User: My target is a bacterial transcriptional regulator, the AbiEi antitoxin of a type IV toxin-antitoxin system, and my binder is an antibody Fv.

Target: MLYTYEDAVTKFGSKYLLKKAVGEGDLFQQEKGVYSDTKYVPTLQIISMKYPKAVFTMDSAFYYHGLTDVIPEKYCIATDRDAAKICKKNIIQIFENKNLLNLGVEQMEREGCVINIYSKERMLVELLRRKSKLPFDYYKEILLNYRDMIHDLDIPLIQDYAYEVPKTSMIMELLQLEVL

Starting design: VH: QVQLQQSDAELVKPGASVKISCKASGYDFEEPSMHWAKQKPEQGLEWIGYILLLWDLTKYNEKFKGKATLTADKSSSTAYMQLNSLTSEDSAVYFCKRGRIHHWGQGTTLTVSS VL: DIQMTQSPASLSVSVGETVTITCRASENINNRVAWYQQKQGKSPQLLVYAASNLADGVPSRFSGSGSGTQYSLKINSLQSEDFGSYYCQHNYKQMLTFGGGTRLEIK

Folding the sequences together gives this model.
Amino acid sequence: MLYTYEDAVTKFGSKYLLKKAVGEGDLFQQEKGVYSDTKYVPTLQIISMKYPKAVFTMDSAFYYHGLTDVIPEKYCIATDRDAAKICKKNIIQIFENKNLLNLGVEQMEREGCVINIYSKERMLVELLRRKSKLPFDYYKEILLNYRDMIHDLDIPLIQDYAYEVPKTSMIMELLQLEVL
Amino acid sequence: QVQLQQSDAELVKPGASVKISCKASGYDFEEPSMHWAKQKPEQGLEWIGYILLLWDLTKYNEKFKGKATLTADKSSSTAYMQLNSLTSEDSAVYFCKRGRIHHWGQGTTLTVSS
Amino acid sequence: DIQMTQSPASLSVSVGETVTITCRASENINNRVAWYQQKQGKSPQLLVYAASNLADGVPSRFSGSGSGTQYSLKINSLQSEDFGSYYCQHNYKQMLTFGGGTRLEIK
């Protein structure tokens, strides 16, 4: 079980007793402000606990959906444009407009927790929208995997998402020329 | 503003075909999908399929492949559903529906009787 | 295919009571659930979309909730105009599947 600093202090009664419990192996400090009953906790669970409103996107979402075999070196999450900056070496934070943050969000069970992640339909729109910022071979690999599964996806919904995000005309043209 | 006007009730004989129309107004007819659903008396709703003119796509519920054919006429903003080889099991109210969860037509009652 | 099991099939209740109608999906449908009301002889009318969002013009006595595989429509303080049939519908994985419906009768 994971605890915030505040929850851990409450559980043990004081800052002193919390420090003592960690020193005696009764509780494990995973990082600053994060404590656990077990020594080993998947990093994904820690991120999900610390950033419960964040949505997994880009490299993480492509990999978790099976659209690439490239294992991401960092966790890619989208947050509200007004959210605090995350200064962690293993996290890439993408700021998203408030009205777009929850567009196409679904839940996925992974590594013993439930994460918020953009659907395959939303991620196709993100792939096309960000084409110019992705390495060519990486973009083409993911695009080809989408082409193989496009008829299993909700095409009217992909179109709806394309109309909701910036660069609609470019996305619709790329859908026509490269995917459909 | 959005209106979906379906054709009048039909009484047809078994083995015949029928074509039900759905005239759309108040929006860009080609952009959203047009769906069709079937409702038998005192029973639930069944999705038949959709047509999406923007991408020239037609998708059917497997149960209705071969039974239903979805078409549309851009110039008249009218969607059509043709039902073939009619039997009494095809007697139902048929609805057109814009998009995935929004506006519905008023329904067209089809009666298949000898 | 994702199945929607709606319950109860029918319900007879008095004006002023609170009613809950449920839908169970055979797998996680990620809140892609709509609820419709259908009066006899009429087309369905949207009540709730995306599991919990009330459609425009729908009275606040209606509410939707749920996640994963379990979803509910709640009607507080039932009014006489609320009788009719109610349907849940998922729109997940390019399928539009309706629940079997609930006929709500007012005593």

How does it sit?

Advisor: All structures and binding outcomes here are predictions, not measurements. H: and L: mark the heavy and light chains, each numbered sequentially; unprefixed residues are the target's.

H:Ser33, H:Tyr50 and H:Leu52 gather around Pro156, while H:Trp55 lies against Ile155, Met172, Leu175, Gln176 and Leu180. The light chain reaches Glu106, Gln107, Glu121 and the loop preceding Ile155.

User: What about H:leucine 52 to aspartate with H:arginine 100 to lysine?

Advisor: The leucine rests on Pro156, and the arginine pairs with Asp154. This mutant is expected to be a far weaker binder, so the starting design remains the incumbent. No reliable pose emerges. A charge beside nonpolar Pro156 may be costly, but the mutations cannot be separated.

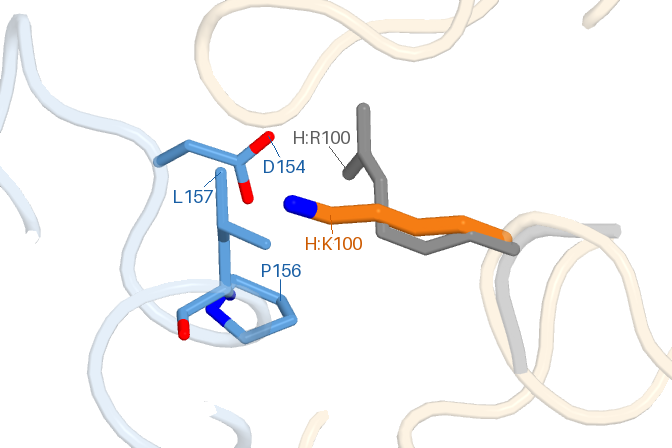
H:arginine 100 to lysine, overlaid on the starting pose near Asp154, Pro156 and Leu157, with the old side chain gray, the new orange and target residues blue. The close-ups each come from a single predicted structure, whose polar contacts are dashed; only those that persist from model to model count as bonds in the text.

User: And H:glutamate 30 to threonine with H:glutamate 31 to phenylalanine?

Advisor: H:Glu30 has no lasting contact; H:Glu31 hydrogen-bonds to Tyr163 and, through its backbone, to Gln159. A stronger binder is expected, and it becomes the incumbent. H:Thr30 grazes Gln159, while H:Phe31 keeps the backbone bond and lies against Tyr163 and Met172. Covering those greasy side chains plausibly helps, as might shedding negative charge near an acidic helix.

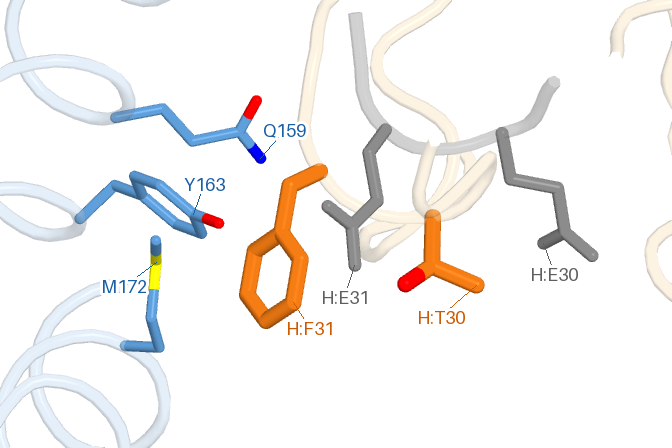
H:glutamate 30 to threonine and H:glutamate 31 to phenylalanine, with Gln159, Tyr163 and Met172.

User: H:arginine 100 to tyrosine, H:isoleucine 101 to threonine and L:asparagine 30 to tyrosine?

Advisor: In the incumbent, the arginine touches Asp160 and forms a salt bridge with Glu164; the others make no persistent contact. The mutant is expected to bind more weakly. H:Tyr100 hydrogen-bonds to Asp154, covers Pro156 and Leu157, and bonds to Asp160 through its backbone. H:Thr101 stays clear of the target, and L:Tyr30 skims Glu106. The salt bridge is gone, but these contacts identify no culprit.

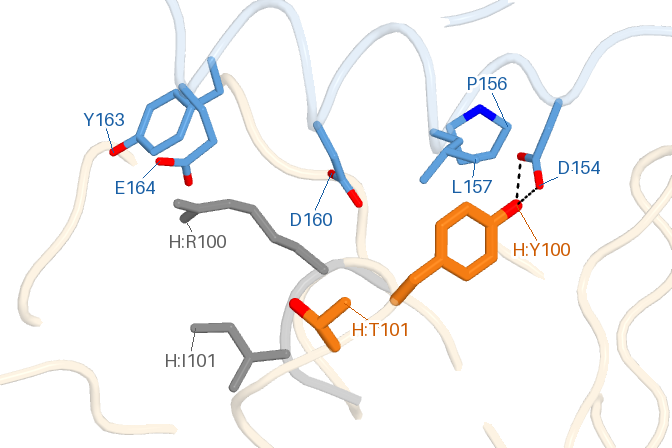
H:arginine 100 to tyrosine and H:isoleucine 101 to threonine, with Asp154, Pro156, Leu157, Asp160 and Glu164.

User: Suppose H:arginine 100 to tyrosine comes with H:proline 32 to histidine instead?

Advisor: The proline only brushes Gln159, and the arginine still pairs with Glu164. This combination is expected to be a stronger binder and takes over as incumbent. H:Tyr100 makes the same contacts as in the previous mutant, but the pose shifts: H:His32 meets Tyr163, H:Arg98 hydrogen-bonds to it, and H:Phe31 leaves it. The tyrosine's companions apparently decide the result, perhaps here by reseating the heavy-chain loops.

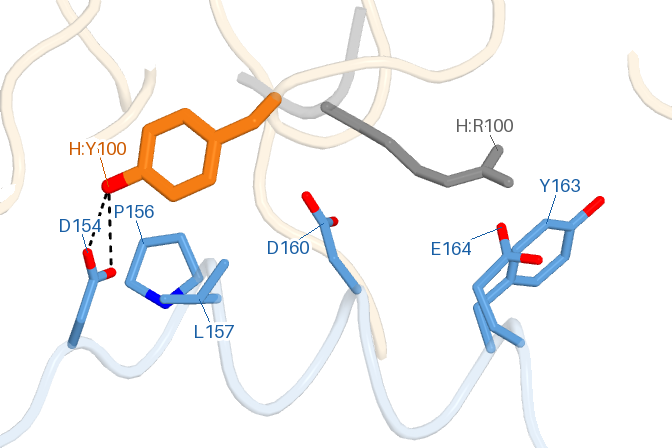
H:arginine 100 to tyrosine, with Asp154, Pro156, Leu157, Asp160 and Glu164.

User: How about H:tryptophan 55 to leucine, L:asparagine 30 to tyrosine and L:asparagine 91 to histidine?

Advisor: The tryptophan now touches just Leu180, L:Asn30 touches Glu106, and L:Asn91 grazes Asp154 and Leu157. Expect a stronger binder; all three mutations carry forward. L:Tyr30 spreads across Glu106 and Gln107, while H:Leu55 and L:His91 make only glancing contact. H:Thr30 gains a backbone bond to Gln159. The broader cover of the target's strand may help, though no mutation is isolated.

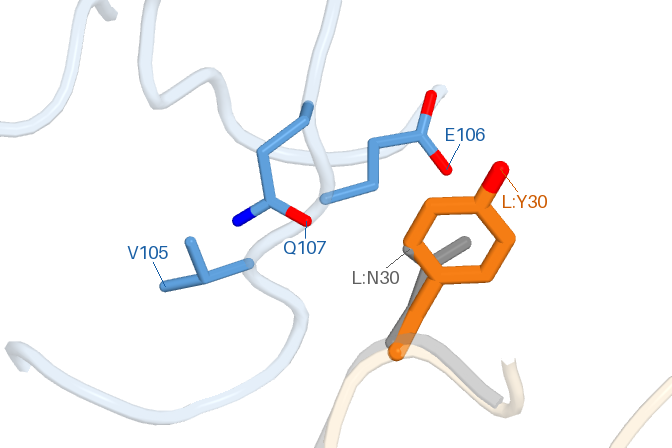
L:asparagine 30 to tyrosine, with Val105, Glu106 and Gln107.

User: H:threonine 30 to aspartate, H:leucine 54 to tyrosine and H:arginine 98 to tyrosine?

Advisor: The threonine's backbone binds Gln159, the leucine rests on Leu175 and Gln176, and the arginine hydrogen-bonds to Tyr163. The prediction is a weaker binder. H:Asp30 loses contact, H:Tyr54 moves toward Leu180, and H:Tyr98 touches Tyr163 without bonding. H:Leu52 also leaves Ile155 and Pro156, suggesting a loosened central grip.

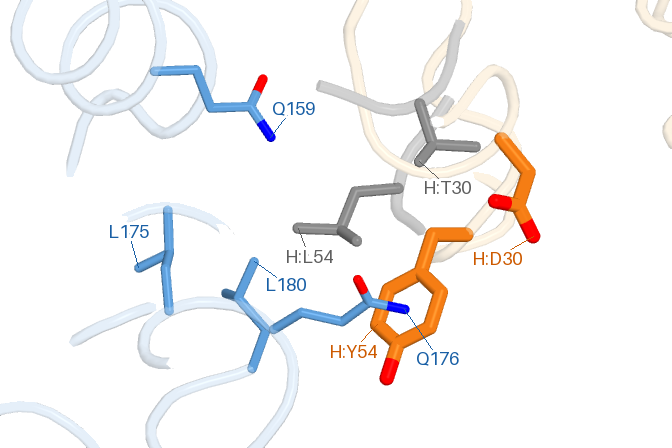
H:leucine 54 to tyrosine and H:threonine 30 to aspartate, with Gln159, Leu175, Gln176 and Leu180.

User: What of H:phenylalanine 31 to leucine, H:tyrosine 50 to phenylalanine and L:tyrosine 30 to arginine?

Advisor: These contact, respectively, Gln159 and Met172, Pro156, and Glu106 and Gln107. Binding is expected to weaken. Both heavy-chain replacements keep their partners. L:Arg30 forms a salt bridge with Glu106 but gives up Gln107, and L:Arg32 lets go of Gly104 and Val105. The new charge pair may not repay that lost fit.

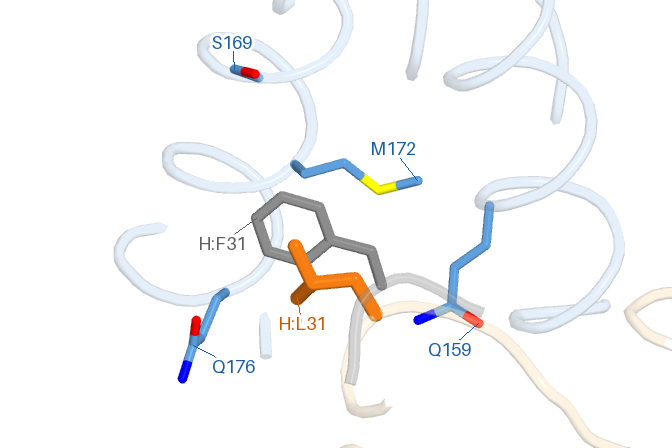
H:phenylalanine 31 to leucine, with Gln159, Ser169, Met172 and Gln176.

User: Take H:threonine 30 to asparagine, L:arginine 32 to tyrosine and L:asparagine 53 to arginine.

Advisor: H:Thr30 binds Gln159. L:Arg32 touches Gly104, bonds to Val105's backbone and pairs with Glu106, while L:Asn53 hydrogen-bonds to Asn102 and Asn99's backbone. This is expected to be a much weaker binder. H:Asn30 merely grazes Gln159, L:Tyr32 bonds to Tyr161, and L:Arg53 pairs with Glu164. Those new partners probably cannot replace the original polar network.

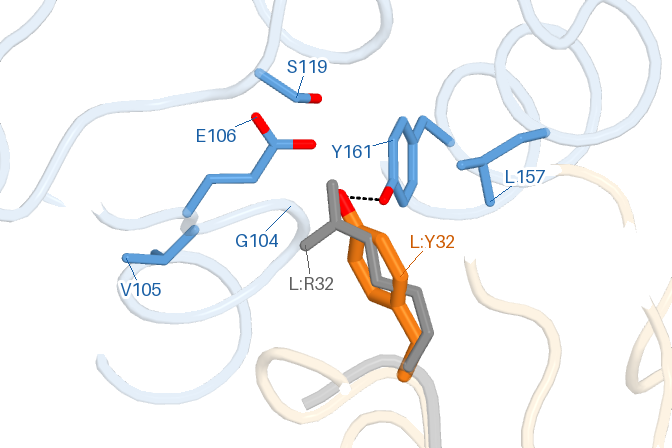
L:arginine 32 to tyrosine, with Gly104, Val105, Glu106, Leu157 and Tyr161.

User: And H:histidine 32 to proline, H:leucine 52 to aspartate and L:tyrosine 30 to asparagine?

Advisor: The histidine lies on Tyr163, the leucine on Ile155 and Pro156, and the tyrosine on Glu106 and Gln107. The mutant comes out as a weaker predicted binder. H:Pro32 touches Gln159 and Asp160 instead, H:Asp52 trades its packing for a hydrogen bond to Gln159, and L:Asn30 keeps only Glu106. H:Thr30 and H:Phe31 lose their backbone bonds too. Reduced nonpolar contact is a plausible cause.

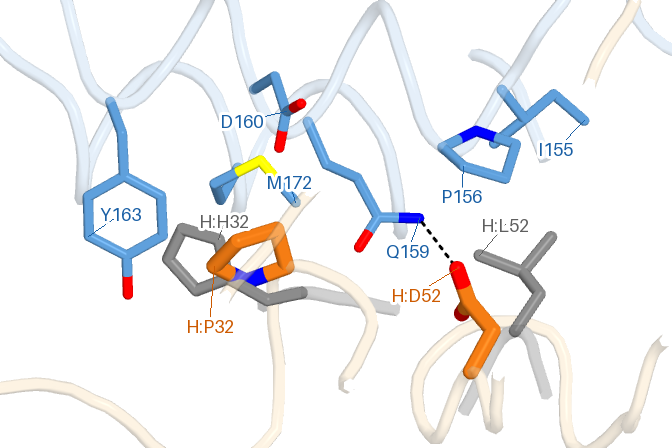
H:histidine 32 to proline and H:leucine 52 to aspartate, with Ile155, Pro156, Gln159, Asp160 and Tyr163.

User: H:tyrosine 100 to isoleucine with L:leucine 54 to valine?

Advisor: The tyrosine spans Asp154, Pro156, Leu157 and Asp160; the leucine has no stable contact. A large drop in binding is expected. H:Ile100 retains all but Asp154, having no hydroxyl to bond with it, and H:Arg98 leaves Tyr163. Since L:Val54 also stays off the target, losing the tyrosine is the likelier cause.

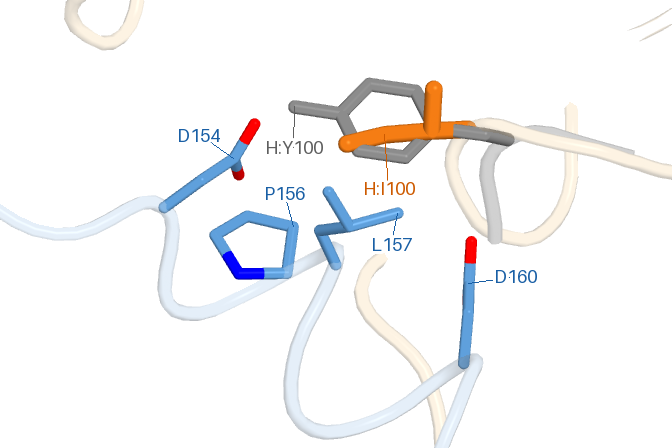
H:tyrosine 100 to isoleucine, with Asp154, Pro156, Leu157 and Asp160.

User: What happens with H:glycine 99 to asparagine and L:asparagine 53 to tyrosine?

Advisor: The glycine skims Asp160, and the asparagine bonds to Asn99 and Asn102. The pair is expected to make a far weaker binder. Yet H:Asn99 bonds to Asp160, and L:Tyr53 to the backbone of Lys98, Leu101 and Asn102. H:His102 loses Asp160, so crowding is possible, but the contacts hardly explain so large a fall.

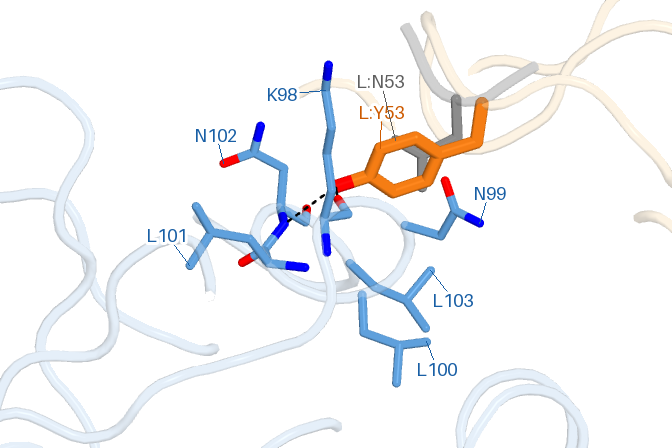
L:asparagine 53 to tyrosine, with the stretch from Lys98 to Leu103.

User: H:leucine 52 to arginine plus L:asparagine 28 to threonine?

Advisor: The leucine covers Ile155 and Pro156; the asparagine brushes Gln107. A weaker binder is expected. H:Arg52 keeps the same neighbors, and L:Thr28 loses touch. Alongside the aspartate mutants, this suggests that this nonpolar patch dislikes either charge, although H:Leu52 never changes alone.

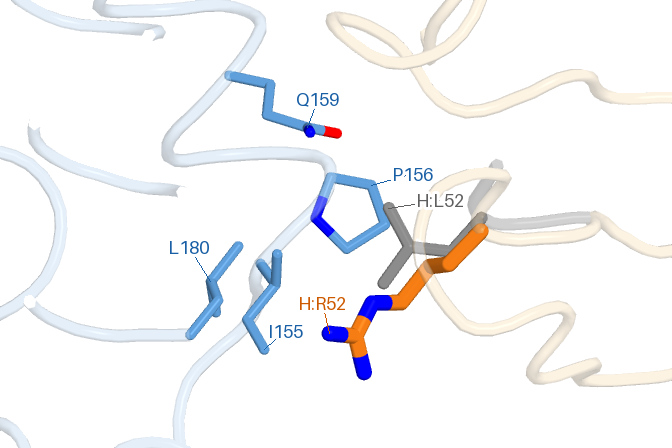
H:leucine 52 to arginine, with Ile155, Pro156, Gln159 and Leu180.

User: How do L:serine 52 to arginine and L:leucine 54 to methionine fare?

Advisor: The serine hydrogen-bonds to Asn102, and the leucine sits off the interface. Predicted binding is essentially unchanged, so the incumbent stays. L:Arg52 preserves the bond and L:Met54 grazes Asn99, suggesting a tolerant edge.

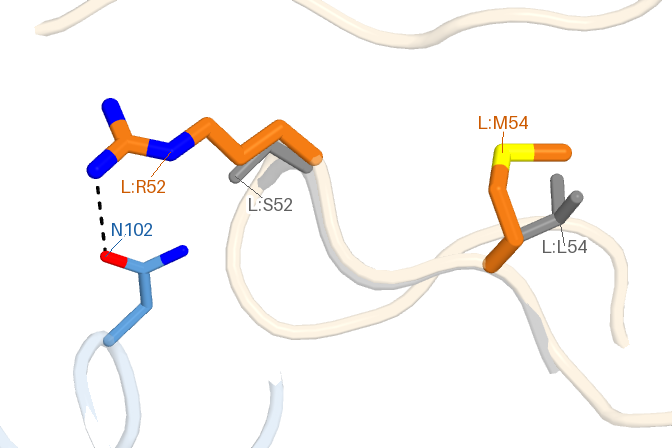
L:serine 52 to arginine and L:leucine 54 to methionine, with Asn102.

User: And H:leucine 54 to phenylalanine with L:tyrosine 49 to leucine?

Advisor: The leucine touches Leu175 and Gln176, and the framework tyrosine touches Leu103. This mutant is expected to be a comparable binder and is not carried forward. H:Phe54 reaches Gln176 and Leu180, and L:Leu49 meets Glu164. H:Thr30 switches from Gln159 to Gln176, and H:Arg98 loses its bond to Tyr163, so gains and losses may cancel.

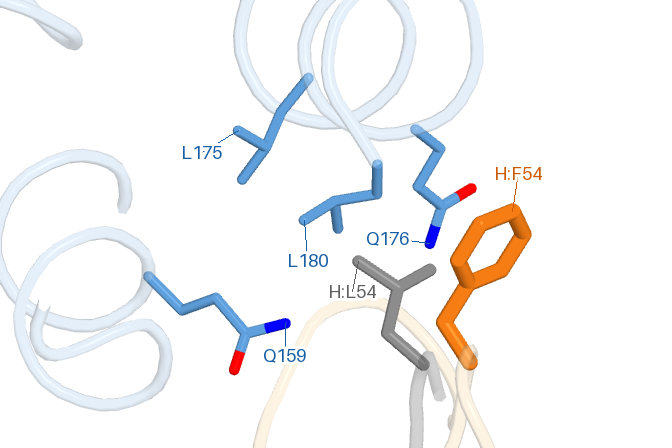
H:leucine 54 to phenylalanine, with Gln159, Leu175, Gln176 and Leu180.

User: Which design is best overall, and what does this target want?

Advisor: The incumbent, expected to be a far stronger binder than the start, has a confidently modelled interface. It carries H:Thr30, H:Phe31, H:His32, H:Leu55, H:Tyr100, L:Tyr30 and L:His91.

Final design: VH: QVQLQQSDAELVKPGASVKISCKASGYDFTFHSMHWAKQKPEQGLEWIGYILLLLDLTKYNEKFKGKATLTADKSSSTAYMQLNSLTSEDSAVYFCKRGYIHHWGQGTTLTVSS VL: DIQMTQSPASLSVSVGETVTITCRASENIYNRVAWYQQKQGKSPQLLVYAASNLADGVPSRFSGSGSGTQYSLKINSLQSEDFGSYYCQHHYKQMLTFGGGTRLEIK

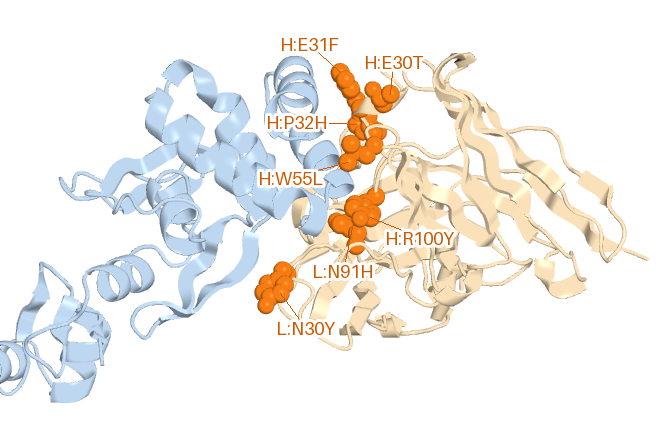
The whole final complex, with the target pale blue, the binder pale orange and side chains that differ from the start as orange spheres.

The predictions favor nonpolar cover around Pro156, from H:Tyr50, H:Leu52 and H:Tyr100, whose hydroxyl also reaches Asp154. They favor rings at H:Phe31 and H:His32, against Met172 and Tyr163, with nearby backbone bonds to Gln159. On the light chain, they favor an aromatic L:Tyr30 over Glu106 and Gln107, a positive L:Arg32 beside Glu106, and a small, polar L:Asn53 at Asn99 and Asn102.

Because mutations come in groups, the cautions are inferences: avoid charge in place of H:Leu52, an aliphatic replacement for H:Tyr100, and extra bulk at H:Gly99 or L:Asn53. New salt bridges and hydrogen bonds are no guarantee of better predicted binding when they displace existing contacts.